Student: The target is a DUF2187 domain-containing protein from Lactobacillales.

Target sequence: MAKKITKQQRELIEYELRRGTSKSRIAALLEVDYDTGIKMIDRVKADIRPNIGDKISFEFRGSDMAGIITKLLSNSAVVDIYWEESDRMMQDIMEDKTIVNFKDIISFISLPPQEEDKDIVLNPQPKIHQSDSFAEEKE

Starting binder: SEELEELIEKLEKEIKIVKEISKILDKLKDEVNDDDEDPLKELQKAFDEMVEKVMKLMKKVEEKESQ

Tutor: All structures and binding outcomes here are predicted, not measured.

Student: Which binds more tightly, the starting binder or its Q44->K candidate?

Tutor: The starting binder, by a wide predicted margin, so it remains the parent. Its Q44, in helix 2, hydrogen-bonds to target E95. Lysine might seem a natural partner for glutamate, yet no reliable complex emerges to show what goes amiss.

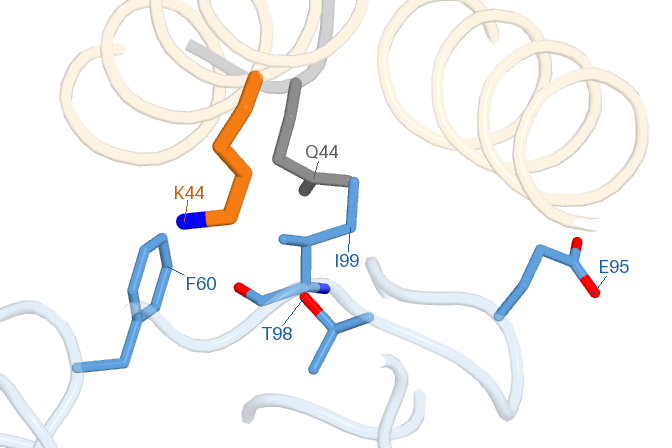
Q44->K, with the old side chain gray, the new one orange, and target F60, E95, T98 and I99 blue. Dashes in these pictures mark polar contacts in a single prediction; the text counts only contacts that most of the models share.

Student: Does I15->L + S22->N + K41->N + E52->W make the binder stick better?

Tutor: No, predicted binding worsens. Binder positions 15 and 22 keep their packing, but 41 loses its hydrogen bond to target N101, and 52 its salt bridge to target R61. Binder K19 also lets go of the target backbone. No single mutation can be blamed.

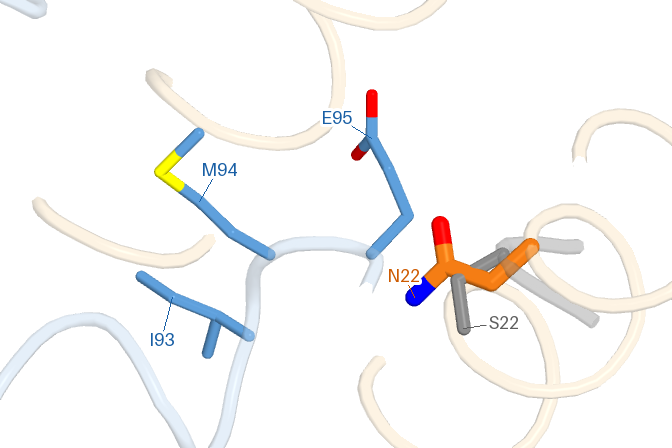
S22->N beside target I93, M94 and E95.

Student: Does K29->R + F47->V + D48->G + V51->I disrupt association?

Tutor: Yes, severely, the prediction says. In the parent, K29 and F47 contact target E95, while D48 and V51 rest against target F60. The candidate cannot be placed with confidence. Glycine may destabilize helix 2, but its effect isn't isolated.

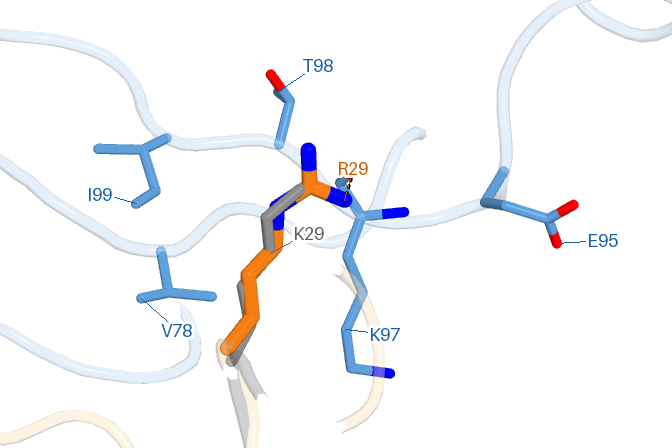
K29->R with target V78, E95, K97, T98 and I99.

Student: Would V51->A hurt binding?

Tutor: Yes, it's predicted to hurt. Binder V51, in helix 2, nestles against target F60 and I93, which alanine hardly reaches. This hydrophobic patch probably needs more than a methyl group to cover it.

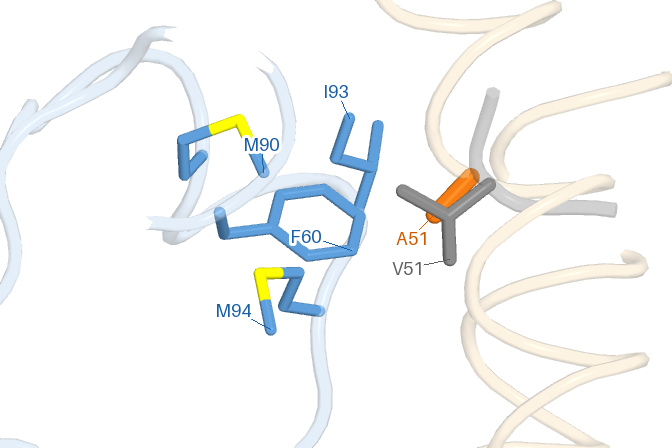
V51->A near target F60, M90, I93 and M94.

Student: True or false: relative to the parent, D48->E favors binding.

Tutor: True, as modelled, and this candidate becomes the parent. Binder D48 lies against target F60, close to the like charge of target E95. Glutamate keeps the packing, escapes that repulsion and forms a salt bridge with target R61. Its extra methylene apparently carries the same charge to a better neighbor.

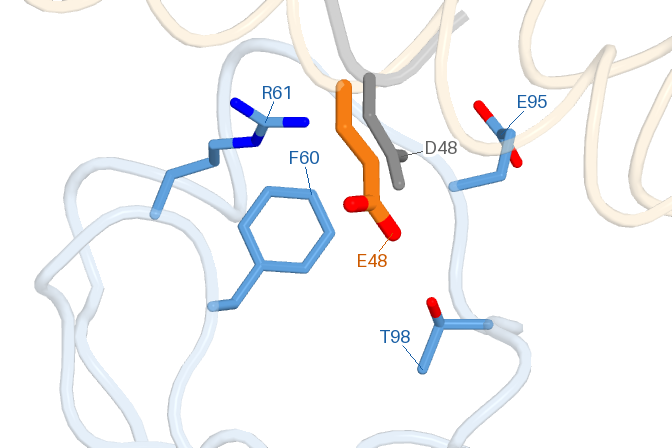
D48->E with target F60, R61, E95 and T98.

Student: With S66->A, is binding tightened or loosened?

Tutor: Neither, by prediction, so the parent stays. At this far end of binder helix 2, neither side chain makes lasting contact with the target.

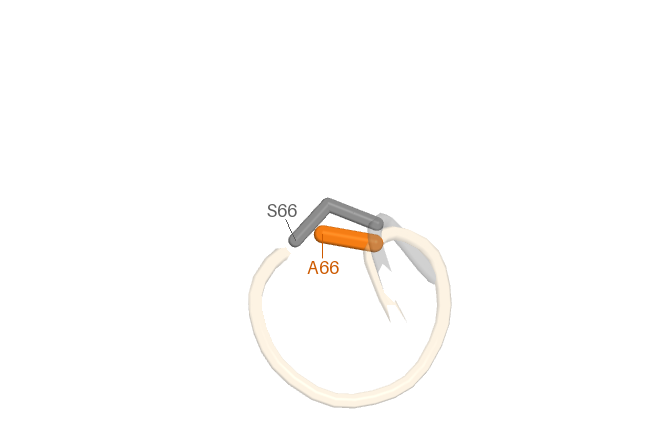
S66->A, with no target residue near enough to draw.

Student: Which binds more tightly, the parent or V32->I + L40->F + K41->I + E52->F?

Tutor: The parent is predicted to. The new side chains still touch target L73, I99 and R61, but binder position 41 gives up its hydrogen bond and 52 its salt bridge. Although binder E49 picks up target R61, bonds from helix 1 to the target backbone disappear. The added hydrophobicity seems not to repay these losses.

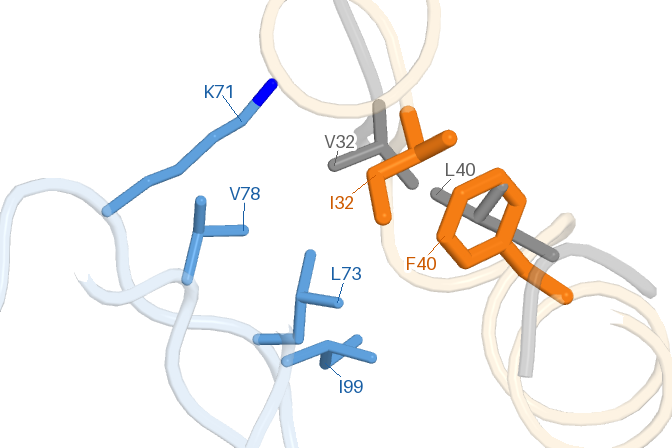
V32->I + L40->F beside target K71, L73, V78 and I99.

Student: Does K41->L alone make the binder stick better?

Tutor: No, predicted binding stays roughly where it is, and lysine is kept. Leucine preserves the packing against target I99 without the hydrogen bond to target N101, suggesting that this bond is dispensable.

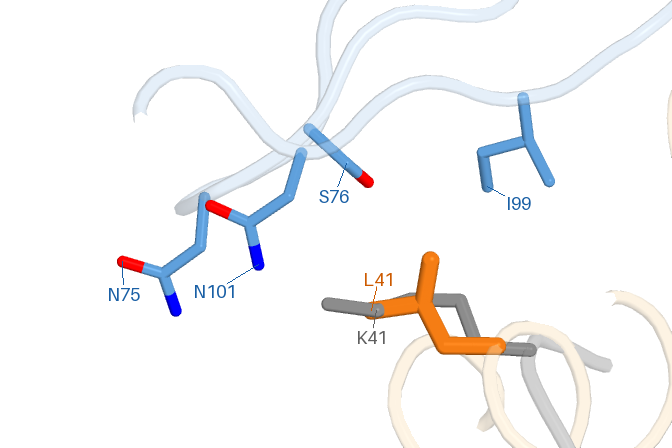
K41->L near target N75, S76, I99 and N101.

Student: Does S22->H disrupt association?

Tutor: Yes, the computed disruption is large. Binder S22, in helix 1, tucks against target M94 and E95 and hydrogen-bonds to the latter's backbone. A ring may be too bulky there, though the candidate yields no trustworthy arrangement to confirm that.

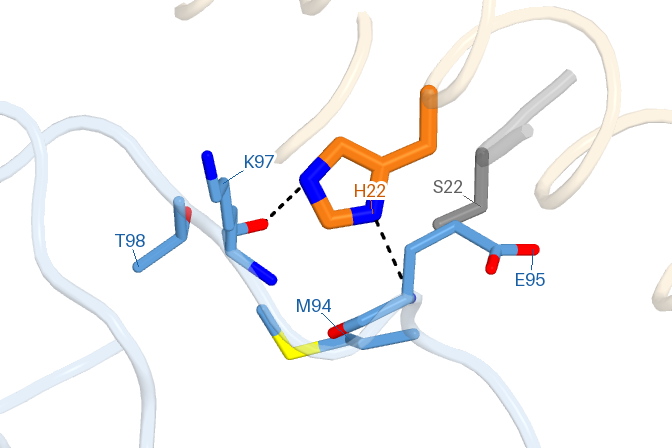
S22->H with target M94, E95, K97 and T98.

Student: Would Q44->H hurt how the binder sticks?

Tutor: Yes, it's predicted to hurt badly. In the current parent, Q44 hydrogen-bonds to target T98. Histidine does too, and adds packing against target T98 and I99. Elsewhere, binder D34 loses a bond to target S74 and binder K41 leaves target I99, but the contacts don't explain so large a drop.

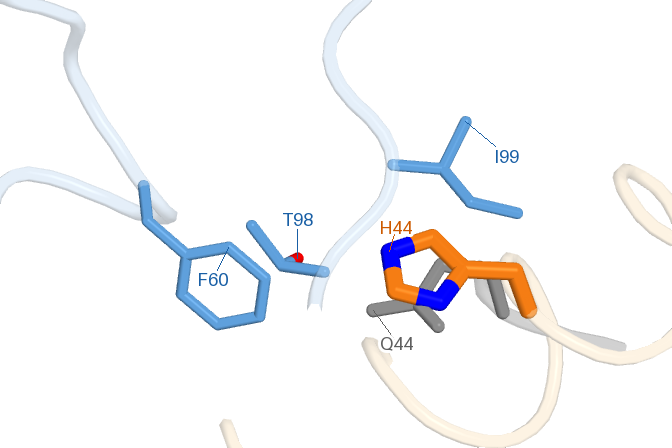
Q44->H beside target F60, T98 and I99.

Student: True or false: V32->G favors binding.

Tutor: False; it's expected to disfavor binding. V32, in the loop between the binder's helices, leans on target L73. Glycine keeps the backbone hydrogen bond to target K71 but has no side chain to pack, and binder D34 loses its bonds to target S74. A floppier loop may contribute.

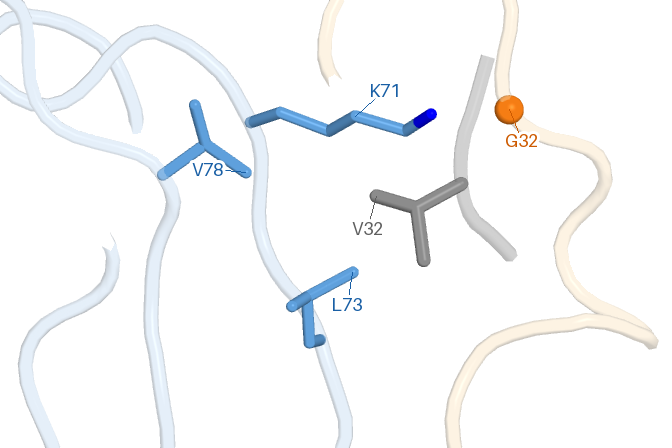
V32->G near target K71, L73 and V78.

Student: With S22->A, is binding tightened or loosened?

Tutor: Loosened, by the look of the prediction. Alanine still touches target E95 but loses the hydrogen bond to its backbone and the contact with target M94. Binder K19 also loses its salt bridge. Being small seems insufficient here; serine's hydroxyl probably matters.

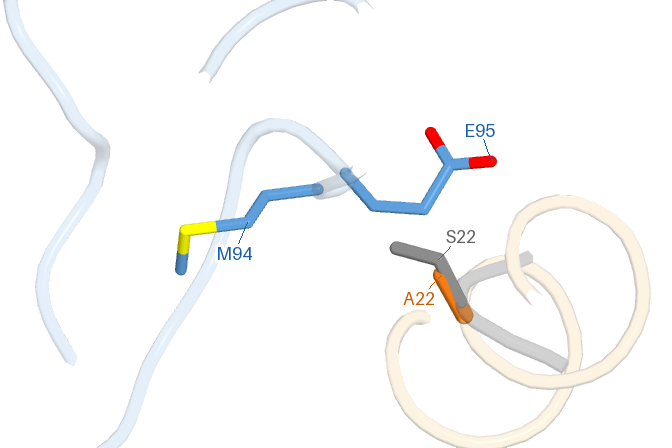
S22->A with target M94 and E95.

Student: Compare D38->A with the parent: which binds more tightly?

Tutor: Neither; they look equivalent in the predictions, and the parent is retained. Position 38, in binder helix 2, has no persistent target partner with either residue.

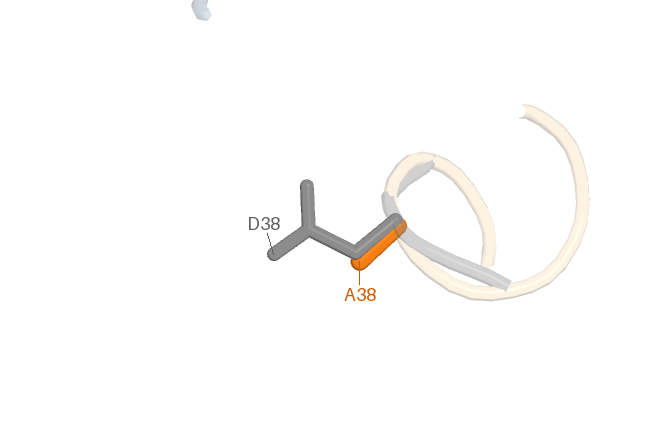
D38->A, with no target residue within drawing range.

Student: Does K19->Y + D34->T + E37->H + L40->F improve binding?

Tutor: No, predicted binding is far worse. In the parent, K19 pairs with target E95, L40 touches target I99, and D34 and E37 hydrogen-bond to the target's S74 to S76 stretch. Carboxylates suit exposed backbone amides and hydroxyls, so replacing them could be costly. With several mutations and no dependable complex, that remains a guess.

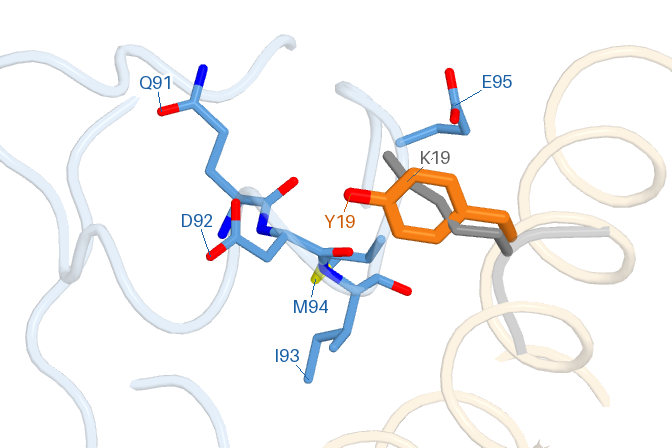
K19->Y, with the candidate laid onto the parent's pose, beside target Q91, D92, I93, M94 and E95.

Student: Does S22->K + K29->M + E37->K + M58->L disrupt association?

Tutor: Yes, heavily, as modelled, and no convincing bound structure appears. The mutations remove binder S22's hydroxyl and reverse binder E37's charge. They also replace K29, which lies along target V78 and K97 to I99, and M58, which covers target M89 and I93. Their effects can't be separated.

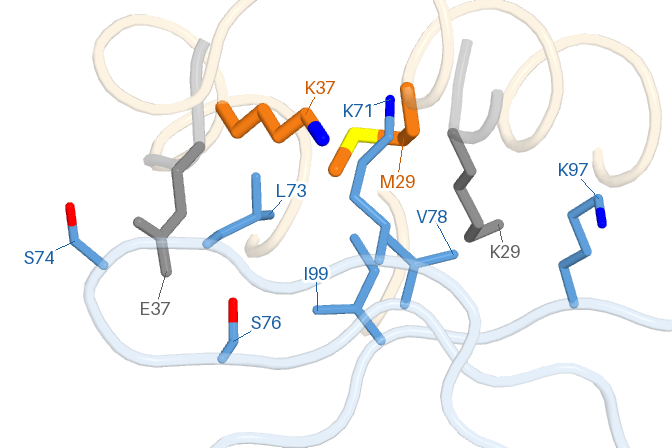
K29->M + E37->K, overlaid on the parent's pose, with target K71, L73, S74, S76, V78, K97 and I99.

Student: Would K23->R hurt binding?

Tutor: No, it's predicted to have no real effect, and it isn't carried forward. Binder K23, in helix 1, touches target E95, and arginine adds a salt bridge to it. The cost of shedding water may cancel that gain.

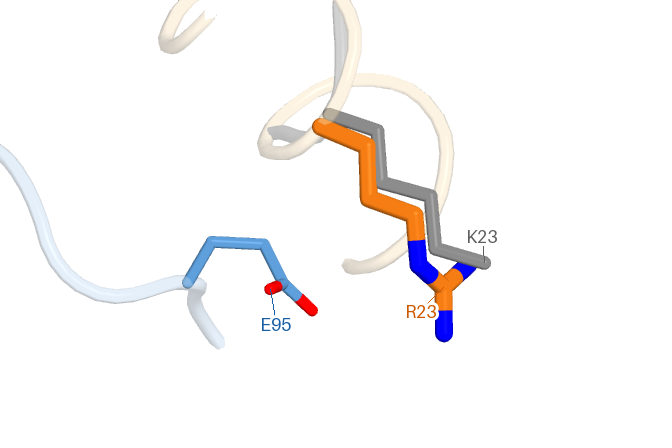
K23->R beside target E95.

Student: True or false: D26->N + K29->L + E52->D + M55->L favors binding.

Tutor: True, according to the prediction, and all are kept. Binder N26 preserves the hydrogen bonds to the backbone of target D96 and K97 while removing a negative charge near target E95. Binder L29 packs against target V78, K97, T98 and I99 as lysine does, and adds a backbone hydrogen bond to target K71. Binder D52 retains the salt bridge to target R61, while binder L55 only grazes target M89 and M90. Less repulsion and a nonpolar residue against the target's strands plausibly help, but the credit belongs to the set.

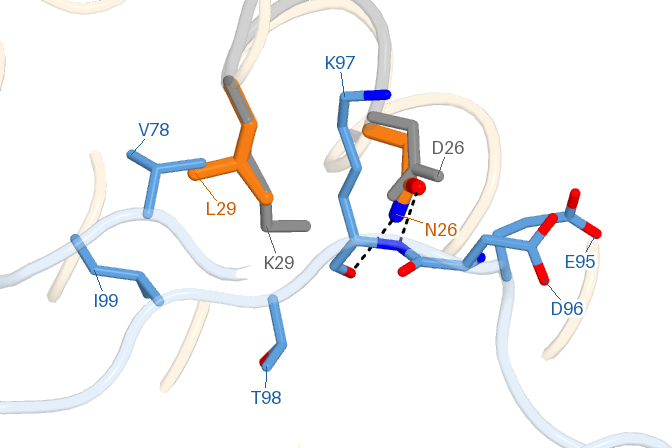
D26->N + K29->L with target V78, E95, D96, K97, T98 and I99.

Student: Which design is best overall?

Tutor: The one carrying D26->N + K29->L + D48->E + E52->D + M55->L. It has a confidently modelled interface and is predicted to bind far better than the start.

Final binder: SEELEELIEKLEKEIKIVKEISKILNKLLDEVNDDDEDPLKELQKAFEEMVDKVLKLMKKVEEKESQ

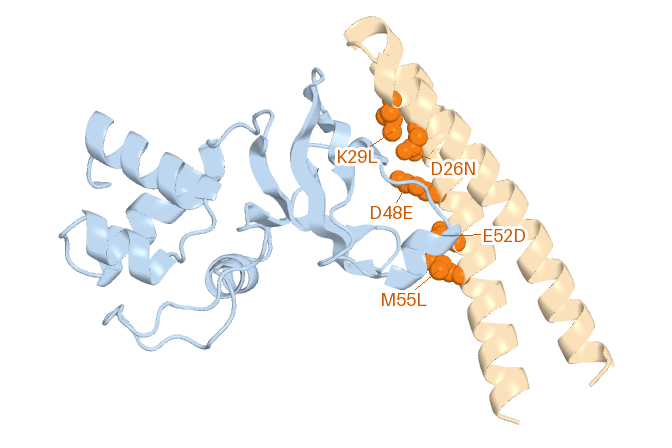
The final complex, with the target pale blue, the binder pale orange and side chains that differ from the start as orange spheres.

Student: What does this target want from a binder?

Tutor: The predictions favor hydrogen bonding to the target's backbone alongside fitted hydrophobic packing. On binder helix 1, that means K19 pairing with target E95, a small hydroxyl at 22 and, as part of a set, neutral N26 and nonpolar L29. The binder's loop needs a side chain like V32 against target L73, followed by D34 and E37 bonding around target S74, though those acids are never varied alone.

Further along binder helix 2, they favor glutamine at 44, an acid at 48 long enough to reach target R61, and probably another acid at 52. Binder F47, V51, V54 and M58 cover the hydrophobic patch around target F60 and I93. Binder positions 23, 38, 41 and 66 tolerate their single mutations without gain.

They disfavor histidine or alanine at 22, lysine or histidine at 44, and trimming the valines at 32 and 51. Negative charge close to target E95 also looks best avoided.